# Nanobody Side Chains Against an ABM Domain-Containing Protein

The target was an ABM domain-containing protein from Chloropicon: MLPTTLRAARKSLSLRGAVAHRAQQRQSVRAYAEIPVNKVCRMVQCKVPDEAAGVEMDKLLDEADKVMKKGVPGYVGATRMICKSYWDFKSVMVFDSVSALEGYMESEVKEKEIMPILEKAKAFAVDEDIKLQNFVYDQLS

The starting nanobody, numbered sequentially like the target, was: QVQLVESGGGLVQAEGSLRLSCLVSGDVGDDVLMGWYRQAPGKQREFVARINFLGTLYYADSVRGRFTISKDNSKKTLYLQMGSLQPEDTAVYYCRLLDDPDYWGQGTQVTVSS

Co-folded model of the target and the binder:
Amino acid sequence: MLPTTLRAARKSLSLRGAVAHRAQQRQSVRAYAEIPVNKVCRMVQCKVPDEAAGVEMDKLLDEADKVMKKGVPGYVGATRMICKSYWDFKSVMVFDSVSALEGYMESEVKEKEIMPILEKAKAFAVDEDIKLQNFVYDQLS
Amino acid sequence: QVQLVESGGGLVQAEGSLRLSCLVSGDVGDDVLMGWYRQAPGKQREFVARINFLGTLYYADSVRGRFTISKDNSKKTLYLQMGSLQPEDTAVYYCRLLDDPDYWGQGTQVTVSS
């Protein structure tokens, strides 16, 4: 092994090794037999009755995002989608790994800070009906 | 309303086997995180095994190779097959469903005699 040859700037090899594992997991080719697992998300899904309820829902979920950013390792951020014709409302909480999502699901942050926000959010959802679901998440472009 | 009911605990001699069951009642999806935890007398509750929404299995180091977690969605039942039981496995075993909110069963006692 000639580690000292053309590899003089290889101090980052251990970091490159970790990056190589991530890069290999994120393979750029979209012709695979199975959907790869990189990031994951937990999606809040509901319908709001009108614009005013949508605004209130948005405020509550923005507060949840701030709590998550402070207290949840591996949390990336949230994306909100709202249909202003049928008032479907979705908030996608993105995590950088399955482990990060699982850590959140077991956390005191979820039980003590997020759950109270979600309970308040029910008041702004049609039929007080809010569904939460986990997905494999990728931003493809 | 979600409820979790554990069963299958009891008294068993060292090196014996038990299978714990956790029946889930209520409206619960198939993509939930579920697991087993245990609490020995005078100790904190500790993780034993978990199955995640992708079907990945996790085990505490102390039980790896001896315990097997599995789920039967048609029966709404989570299982823990415990083999090669030792006295240090003596504890109350709890089923947990990690959702919003979390749900816990009431526990089932496992006692391993030497």

All structures and effects described here came from computation, not from experiment.

## 1. Asn52His, Leu54Tyr and Pro101Lys

In the binder's CDR2, Asn52 hydrogen-bonded to target Glu102 and Leu54 touched target Val37. In CDR3, Pro101 rested on target Met115. This mutant was predicted to impair binding severely. It yielded no reliable pose, so the contacts could not explain the loss.

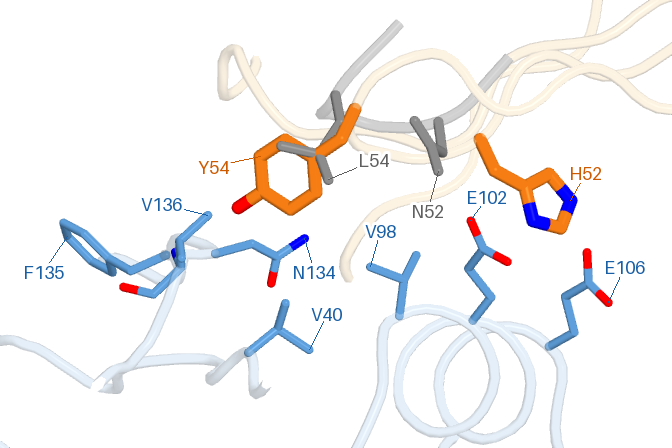
Leu54Tyr and Asn52His near target Val98, Glu102 and Asn134, with old side chains gray, new ones orange and target residues blue. Throughout, dashed lines are the polar contacts of just the one model drawn; the description keeps to bonds found in a majority of the models.

## 2. Val32Ala and Asp102Thr

Val32 in CDR1 had no lasting target contact. Asp102 in CDR3 formed a salt bridge with target Lys110 but lay near the like-charged Glu111. The modelled interface improved, and this mutant became the parent sequence.

Thr102 hydrogen-bonded to both target residues, while Ala32 stayed out of contact. A neutral hydroxyl plausibly suited these opposite charges better than an acid. Binder Arg96 also gained a salt bridge to target Glu106 as framework Tyr37 lost its hydrogen bond there.

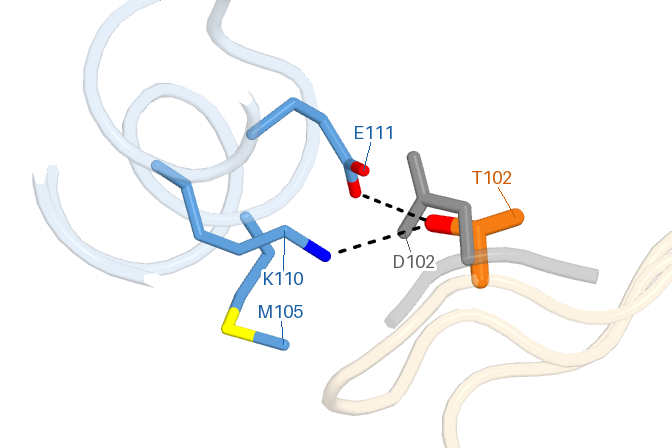
Asp102Thr beside target Met105, Lys110 and Glu111.

## 3. Phe53Trp and Leu98Ile

Phe53 in CDR2 lay against target Val40, Leu101, Asn134 and Phe135, and Leu98 in CDR3 against target Met105 and Glu106. The pair was computed to be unfavorable and was dropped.

Ile98 kept the same partners, while Trp53 touched target Val98, Leu101, Glu102 and Asn134. The binder's Arg50 and Arg96 lost salt bridges to target Glu102 and Glu106, respectively, which may account for the decline.

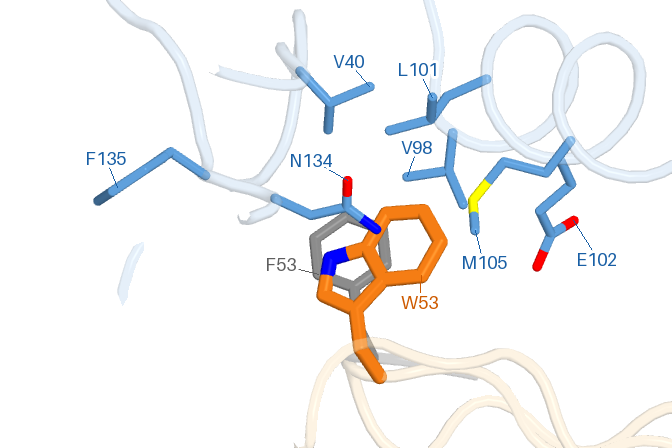
Phe53Trp among target Val40, Val98, Leu101 and Asn134.

## 4. Leu33Ile, Phe53Trp and Thr56Tyr

Leu33 in CDR1 touched target Glu102 and Met105, Phe53 occupied the patch around target Leu101, and Thr56 in CDR2 had no steady partner. These swaps were predicted to improve binding and entered the parent sequence.

In a shifted pose, Ile33 touched target Met105, Trp53 covered Val40, Val98, Leu101 and Asn134, and Tyr56 reached Val98. The larger rings probably buried more nonpolar surface, although tryptophan's differing fortunes here and in mutant 3 showed that context mattered.

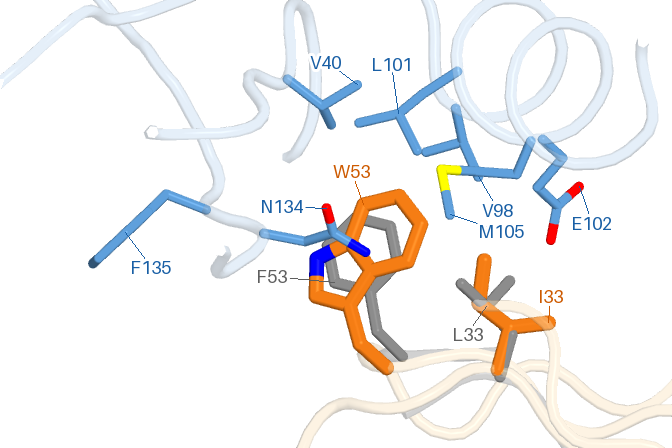
Phe53Trp and Leu33Ile near target Val98, Leu101 and Met105.

## 5. Ile33Leu, Arg50Asn and Leu54Ala

Ile33 contacted target Met105. In CDR2, Arg50 bridged target Glu102 and Glu106, and Leu54 touched target Val37 and Val98. The modelled interface deteriorated sharply, and the parent sequence stood.

The pose moved, Leu33 and Asn50 only grazed the target, Ala54 lost contact, and binder Thr102 lost its hydrogen bonds. Removing the positive charge facing the glutamates was a likely cause.

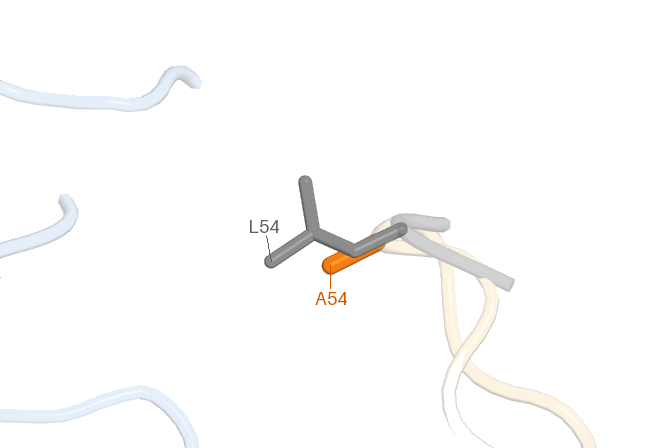
Leu54Ala, with the old binder laid onto the new pose and no target residue close enough to draw.

## 6. Asp31Thr, Leu57Thr and Asp99Gly

Asp31 in CDR1 touched target Gln133 and hydrogen-bonded to the Asn134 backbone. Leu57 in CDR2 had no steady contact. Asp99 in CDR3 paired with target Arg42 and made a backbone hydrogen bond to Lys110. The combination was computed to be favorable and was carried forward.

Neither threonine held a contact, but Gly99 kept the backbone bond. Binder Asp30 took over the links to target Arg42, Gln133 and Asn134, suggesting that one acid could do the work of the two removed.

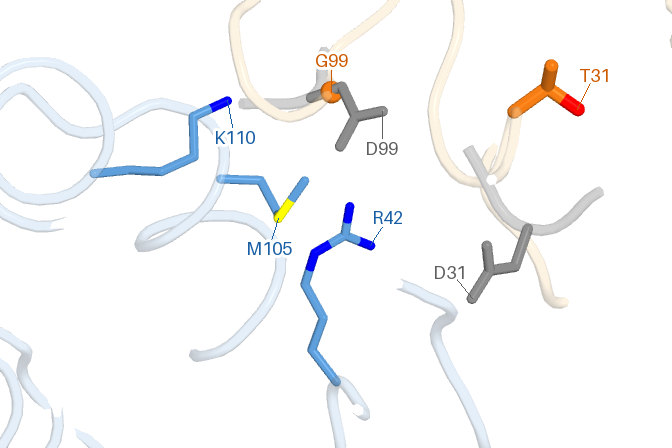
Asp99Gly and Asp31Thr with target Arg42, Met105 and Lys110, the old binder laid onto the new pose.

## 7. Asp30Phe, Trp53Arg and Tyr59Met

Asp30 linked target Arg42 and the Leu132–Asn134 strand, Trp53 covered target Val40, Leu101 and Asn134, and Tyr59 in CDR2 had no regular partner. Binding was predicted to be greatly impaired, and the mutant was discarded.

No trustworthy pose emerged. A charge on the largely nonpolar patch may have been costly, but that remained conjecture.

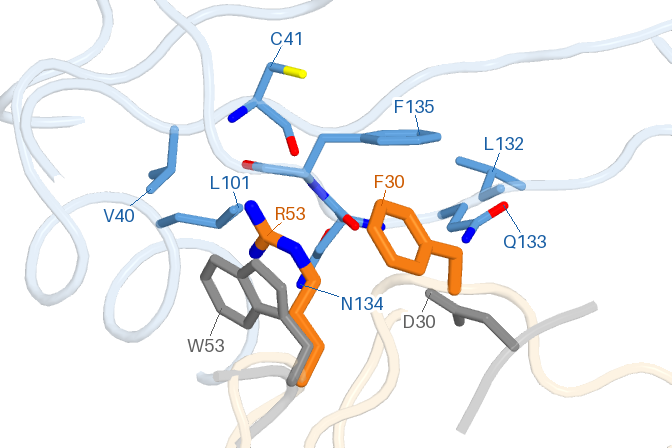
Trp53Arg and Asp30Phe laid onto the earlier pose, near target Val40, Leu101, Leu132 and Asn134.

## 8. Ile33Val and Asp100Trp

Ile33 touched target Glu102 and Met105. Asp100 in CDR3 paired with target Arg42 and lay against Met115, Leu118 and Leu132. The modelled interface deteriorated, so neither swap was kept.

Val33 lost contact. Trp100 gave up the salt bridge and reached further, to target Glu119, Lys122 and Ile130. The pose shifted and binder Asp30 left target Gln133 and Asn134, so the bulky ring may have pried CDR1 away.

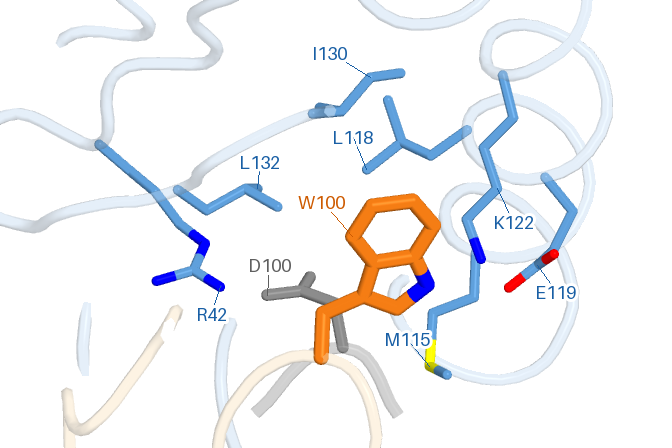
Asp100Trp among target Arg42, Met115, Leu118 and Ile130.

## 9. Tyr56Trp and Asp100Ala

Tyr56 rested on target Val98, and Asp100 sat between target Arg42 and the nonpolar residues around Met115. Predicted binding was essentially unchanged, and the parent sequence stayed.

Trp56 added target Val37, Ala100 kept only Met115, and CDR1 lost contacts with Gln133 and Asn134. Either the Asp100 salt bridge was worth little or gains offset losses.

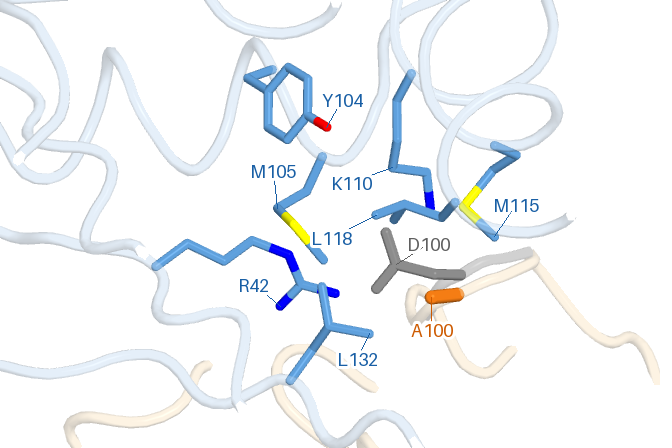
Asp100Ala near target Arg42, Met115, Leu118 and Leu132.

## 10. Gly29Leu, Tyr58Leu and Leu98Ile

Gly29 in CDR1 grazed target Leu132. Tyr58 in CDR2 lay against target Glu102 and hydrogen-bonded to it, while Leu98 touched target Met105 and Glu106. This mutant was computed to be unfavorable and was set aside.

Ile98 retained its partners, but Leu29 and Leu58 had none. As the pose shifted, binder Thr31 replaced Asp30 at target Arg42 and Gln133. Losing the ring at 58 may have hurt, though Ile98 had also appeared in unfavorable mutant 3.

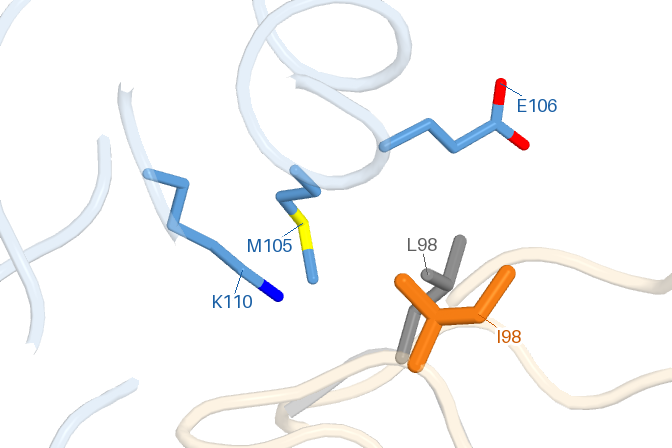
Leu98Ile beside target Met105, Glu106 and Lys110.

## 11. Arg50Ile and Tyr59Phe

Arg50 formed a salt bridge with target Glu102, whereas Tyr59 had no lasting contact. The swaps were predicted to impair binding heavily and were not retained.

Neither new residue engaged the target, and the pose moved. As in mutant 5, the missing positive charge was the likeliest reason.

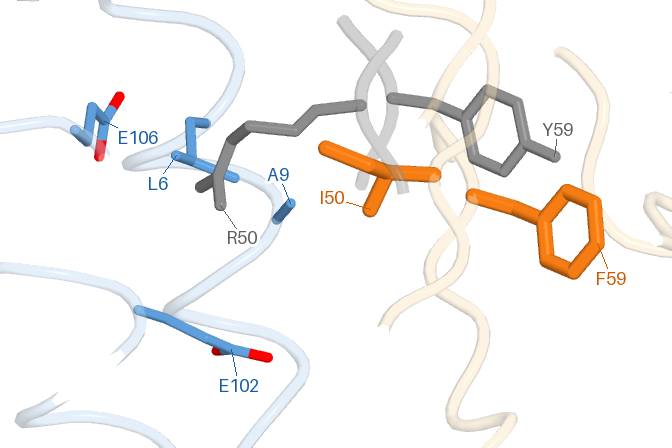
Arg50Ile and Tyr59Phe with target Leu6, Ala9, Glu102 and Glu106.

## 12. Arg50Lys, Tyr58Phe and Leu98Asp

Arg50 and Tyr58 both bonded to target Glu102, and Leu98 lay on target Met105 and Glu106. The modelled interface was about as good as before, leaving the parent sequence in place.

Lys50 paired with target Glu106, Phe58 merely brushed Glu102, and Asp98 kept leucine's partners despite the like charge of Glu106. Preserving a cation at 50 probably helped the interface tolerate these changes.

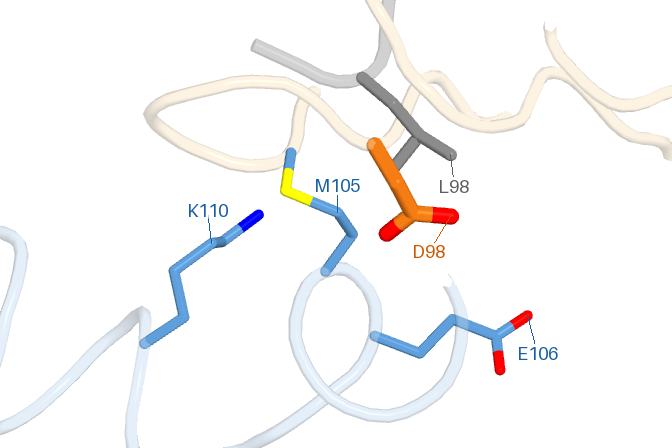
Leu98Asp next to target Met105, Glu106 and Lys110.

## 13. Asp30Gln, Tyr56Trp and Tyr59Lys

Asp30 engaged target Arg42 and the Leu132–Asn134 strand, Tyr56 touched target Val98, and Tyr59 had no steady partner. The set was computed to be roughly neutral and was not adopted.

Gln30 and Lys59 made no lasting contacts, while Trp56 again reached target Val37 as well as Val98. Asp30 thus seemed dispensable, unless the larger ring compensated.

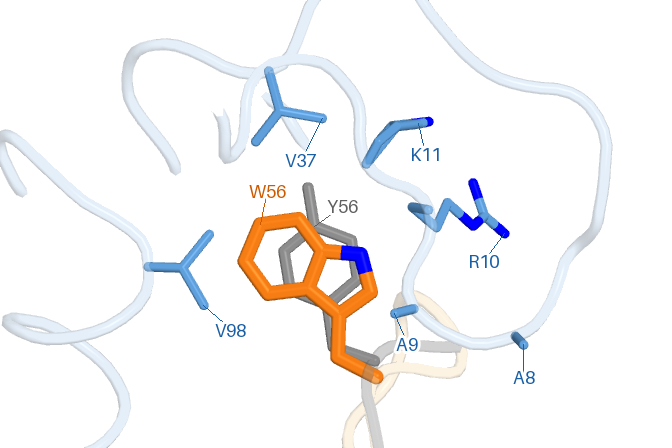
Tyr56Trp near target Val37, Val98 and Ala8–Lys11.

## 14. Tyr58Phe, Arg96Gln and Leu98Tyr

Tyr58 hydrogen-bonded to target Glu102, Arg96 in CDR3 paired with target Glu106, and Leu98 touched target Met105 and Glu106. The modelled interface deteriorated greatly, and the mutant was rejected.

Tyr98 kept leucine's partners, but Phe58 only skimmed target Glu102, Gln96 lost contact, and binder Tyr56 left target Val98. Since mutant 12 had tolerated Phe58, suspicion fell on removing a cation near the glutamates, though no swap was isolated.

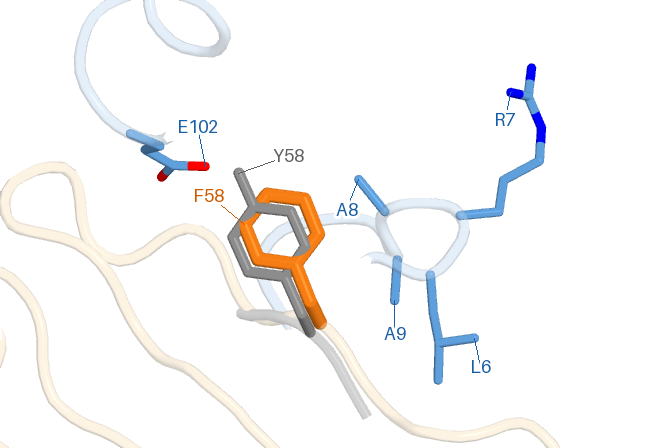
Tyr58Phe with target Glu102 and Leu6–Ala9.

## 15. Leu98Tyr and Asp100Gly

Leu98 lay on target Met105 and Glu106, while Asp100 contacted target Arg42, Met115, Leu118 and Leu132. This pair was predicted to improve binding and joined the parent sequence.

Tyr98 rested on target Glu106, and Gly100 made a backbone hydrogen bond to Lys110. In CDR1, Asp30 gave up its salt bridge and bonded to the target Leu132 backbone, while the Thr31 backbone bonded to Arg42 and Leu132. Removing the side chain at 100 may have let CDR1 settle against the strand. The result also argued against Tyr98 alone explaining mutant 14.

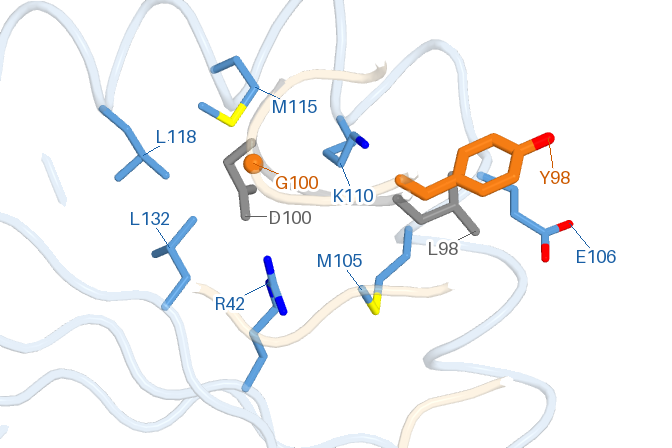
Asp100Gly and Leu98Tyr near target Arg42, Glu106, Lys110 and Met115.

## 16. Tyr56Gln and Tyr58Leu

Tyr56 covered target Val98, and Tyr58 both touched and hydrogen-bonded to target Glu102. The swaps were computed to be unfavorable and were left behind.

Gln56 made only glancing contacts and Leu58 had no steady ones. New salt bridges from binder Asp30 and Arg50 apparently could not replace the packing of the rings.

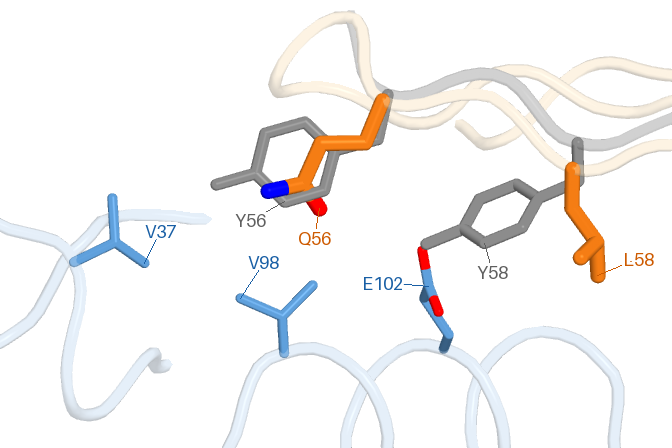
Tyr56Gln and Tyr58Leu near target Val37, Val98 and Glu102.

## 17. Arg50Asp and Pro101Asn

Arg50 formed a salt bridge with target Glu106, and Pro101 touched target Met115. A large impairment of binding was predicted, so the parent sequence remained.

No dependable pose was found. Repulsion between Asp50 and the target's glutamates would fit the other swaps at 50, although losing proline may have contributed.

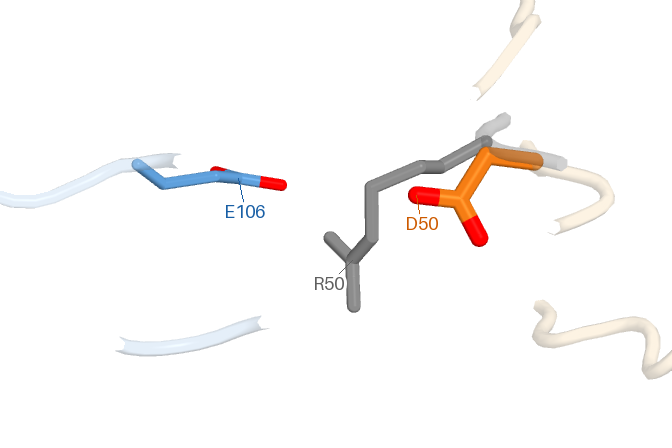
Arg50Asp with target Glu106.

## 18. Thr31Asp, Trp53Phe and Gly100Asp

Thr31 bonded to target Arg42, Leu132 and Asn134. Trp53 spanned target Val98, Leu101, Glu102, Met105 and Asn134, and the Gly100 backbone bonded to target Lys110. With these reversions the modelled interface deteriorated, and they were not kept.

The pose shifted. Asp31 held only target Gln133 and Asn134, Phe53 moved toward Val40 and Phe135, and Asp100 bridged Arg42 and Lys110. Those salt bridges seemingly did not repay CDR1's lost bonds to target Leu132 and the reduced helix coverage.

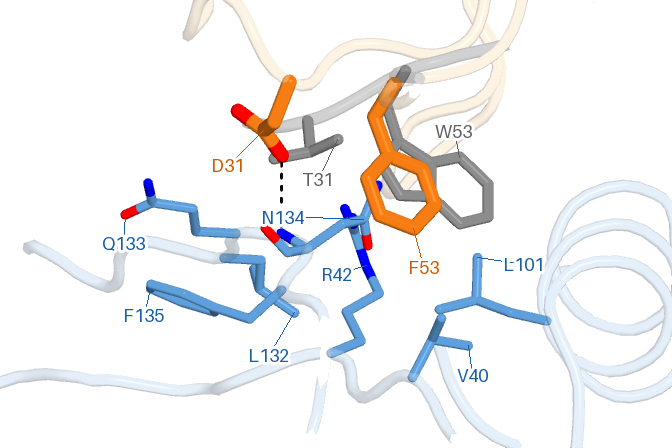
Trp53Phe and Thr31Asp near target Arg42, Leu101, Leu132 and Asn134.

## What the predictions favor

The best design was mutant 15, which accumulated the swaps of mutants 2, 4 and 6. Its modelled interface was confident and far better than the starting one.

Its sequence was: QVQLVESGGGLVQAEGSLRLSCLVSGDVGDTAIMGWYRQAPGKQREFVARINWLGYTYYADSVRGRFTISKDNSKKTLYLQMGSLQPEDTAVYYCRLYGGPTYWGQGTQVTVSS

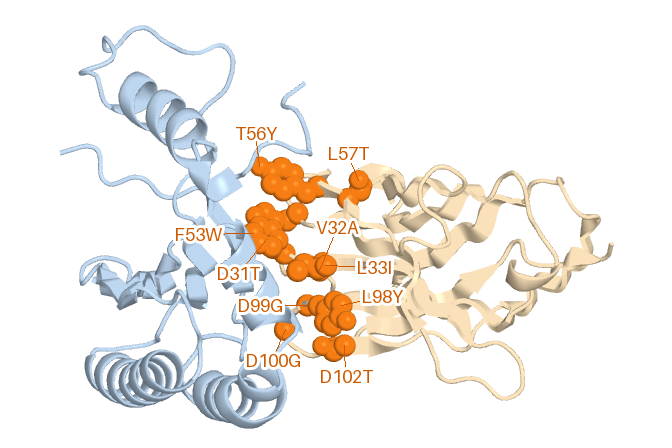
The final complex, with the target pale blue, the binder pale orange and side chains differing from the start as orange spheres.

Because swaps always came in groups, preferences at single positions remained inferences. The clearest was a positive charge at binder position 50, arginine or lysine, facing target Glu102 and Glu106. Arg96 also seemed worth keeping, although it made no steady contact in the final model.

Along the target's Val98–Met105 helix, the predictions favored aromatic rings: Trp53 around target Leu101, tyrosine or tryptophan at 56 on Val98, and Tyr58 against Glu102. Binder Ile33, Asn52 and Leu54 completed this surface, while position 98 accepted varied chemistry.

Near target Arg42 and the Leu132–Asn134 strand, they favored hydrogen bonds involving the backbone over added acids, with Thr31 in CDR1 and glycines at 99 and 100 in CDR3. Binder Pro101 covered target Met115, and neutral Thr102 suited target Lys110 and Glu111.

The changes to avoid were those seen in mutants with poorer predicted binding: a neutral or acidic residue at binder position 50, arginine at 53, leucine at 58, isoleucine at 98 and a bulky ring at 100.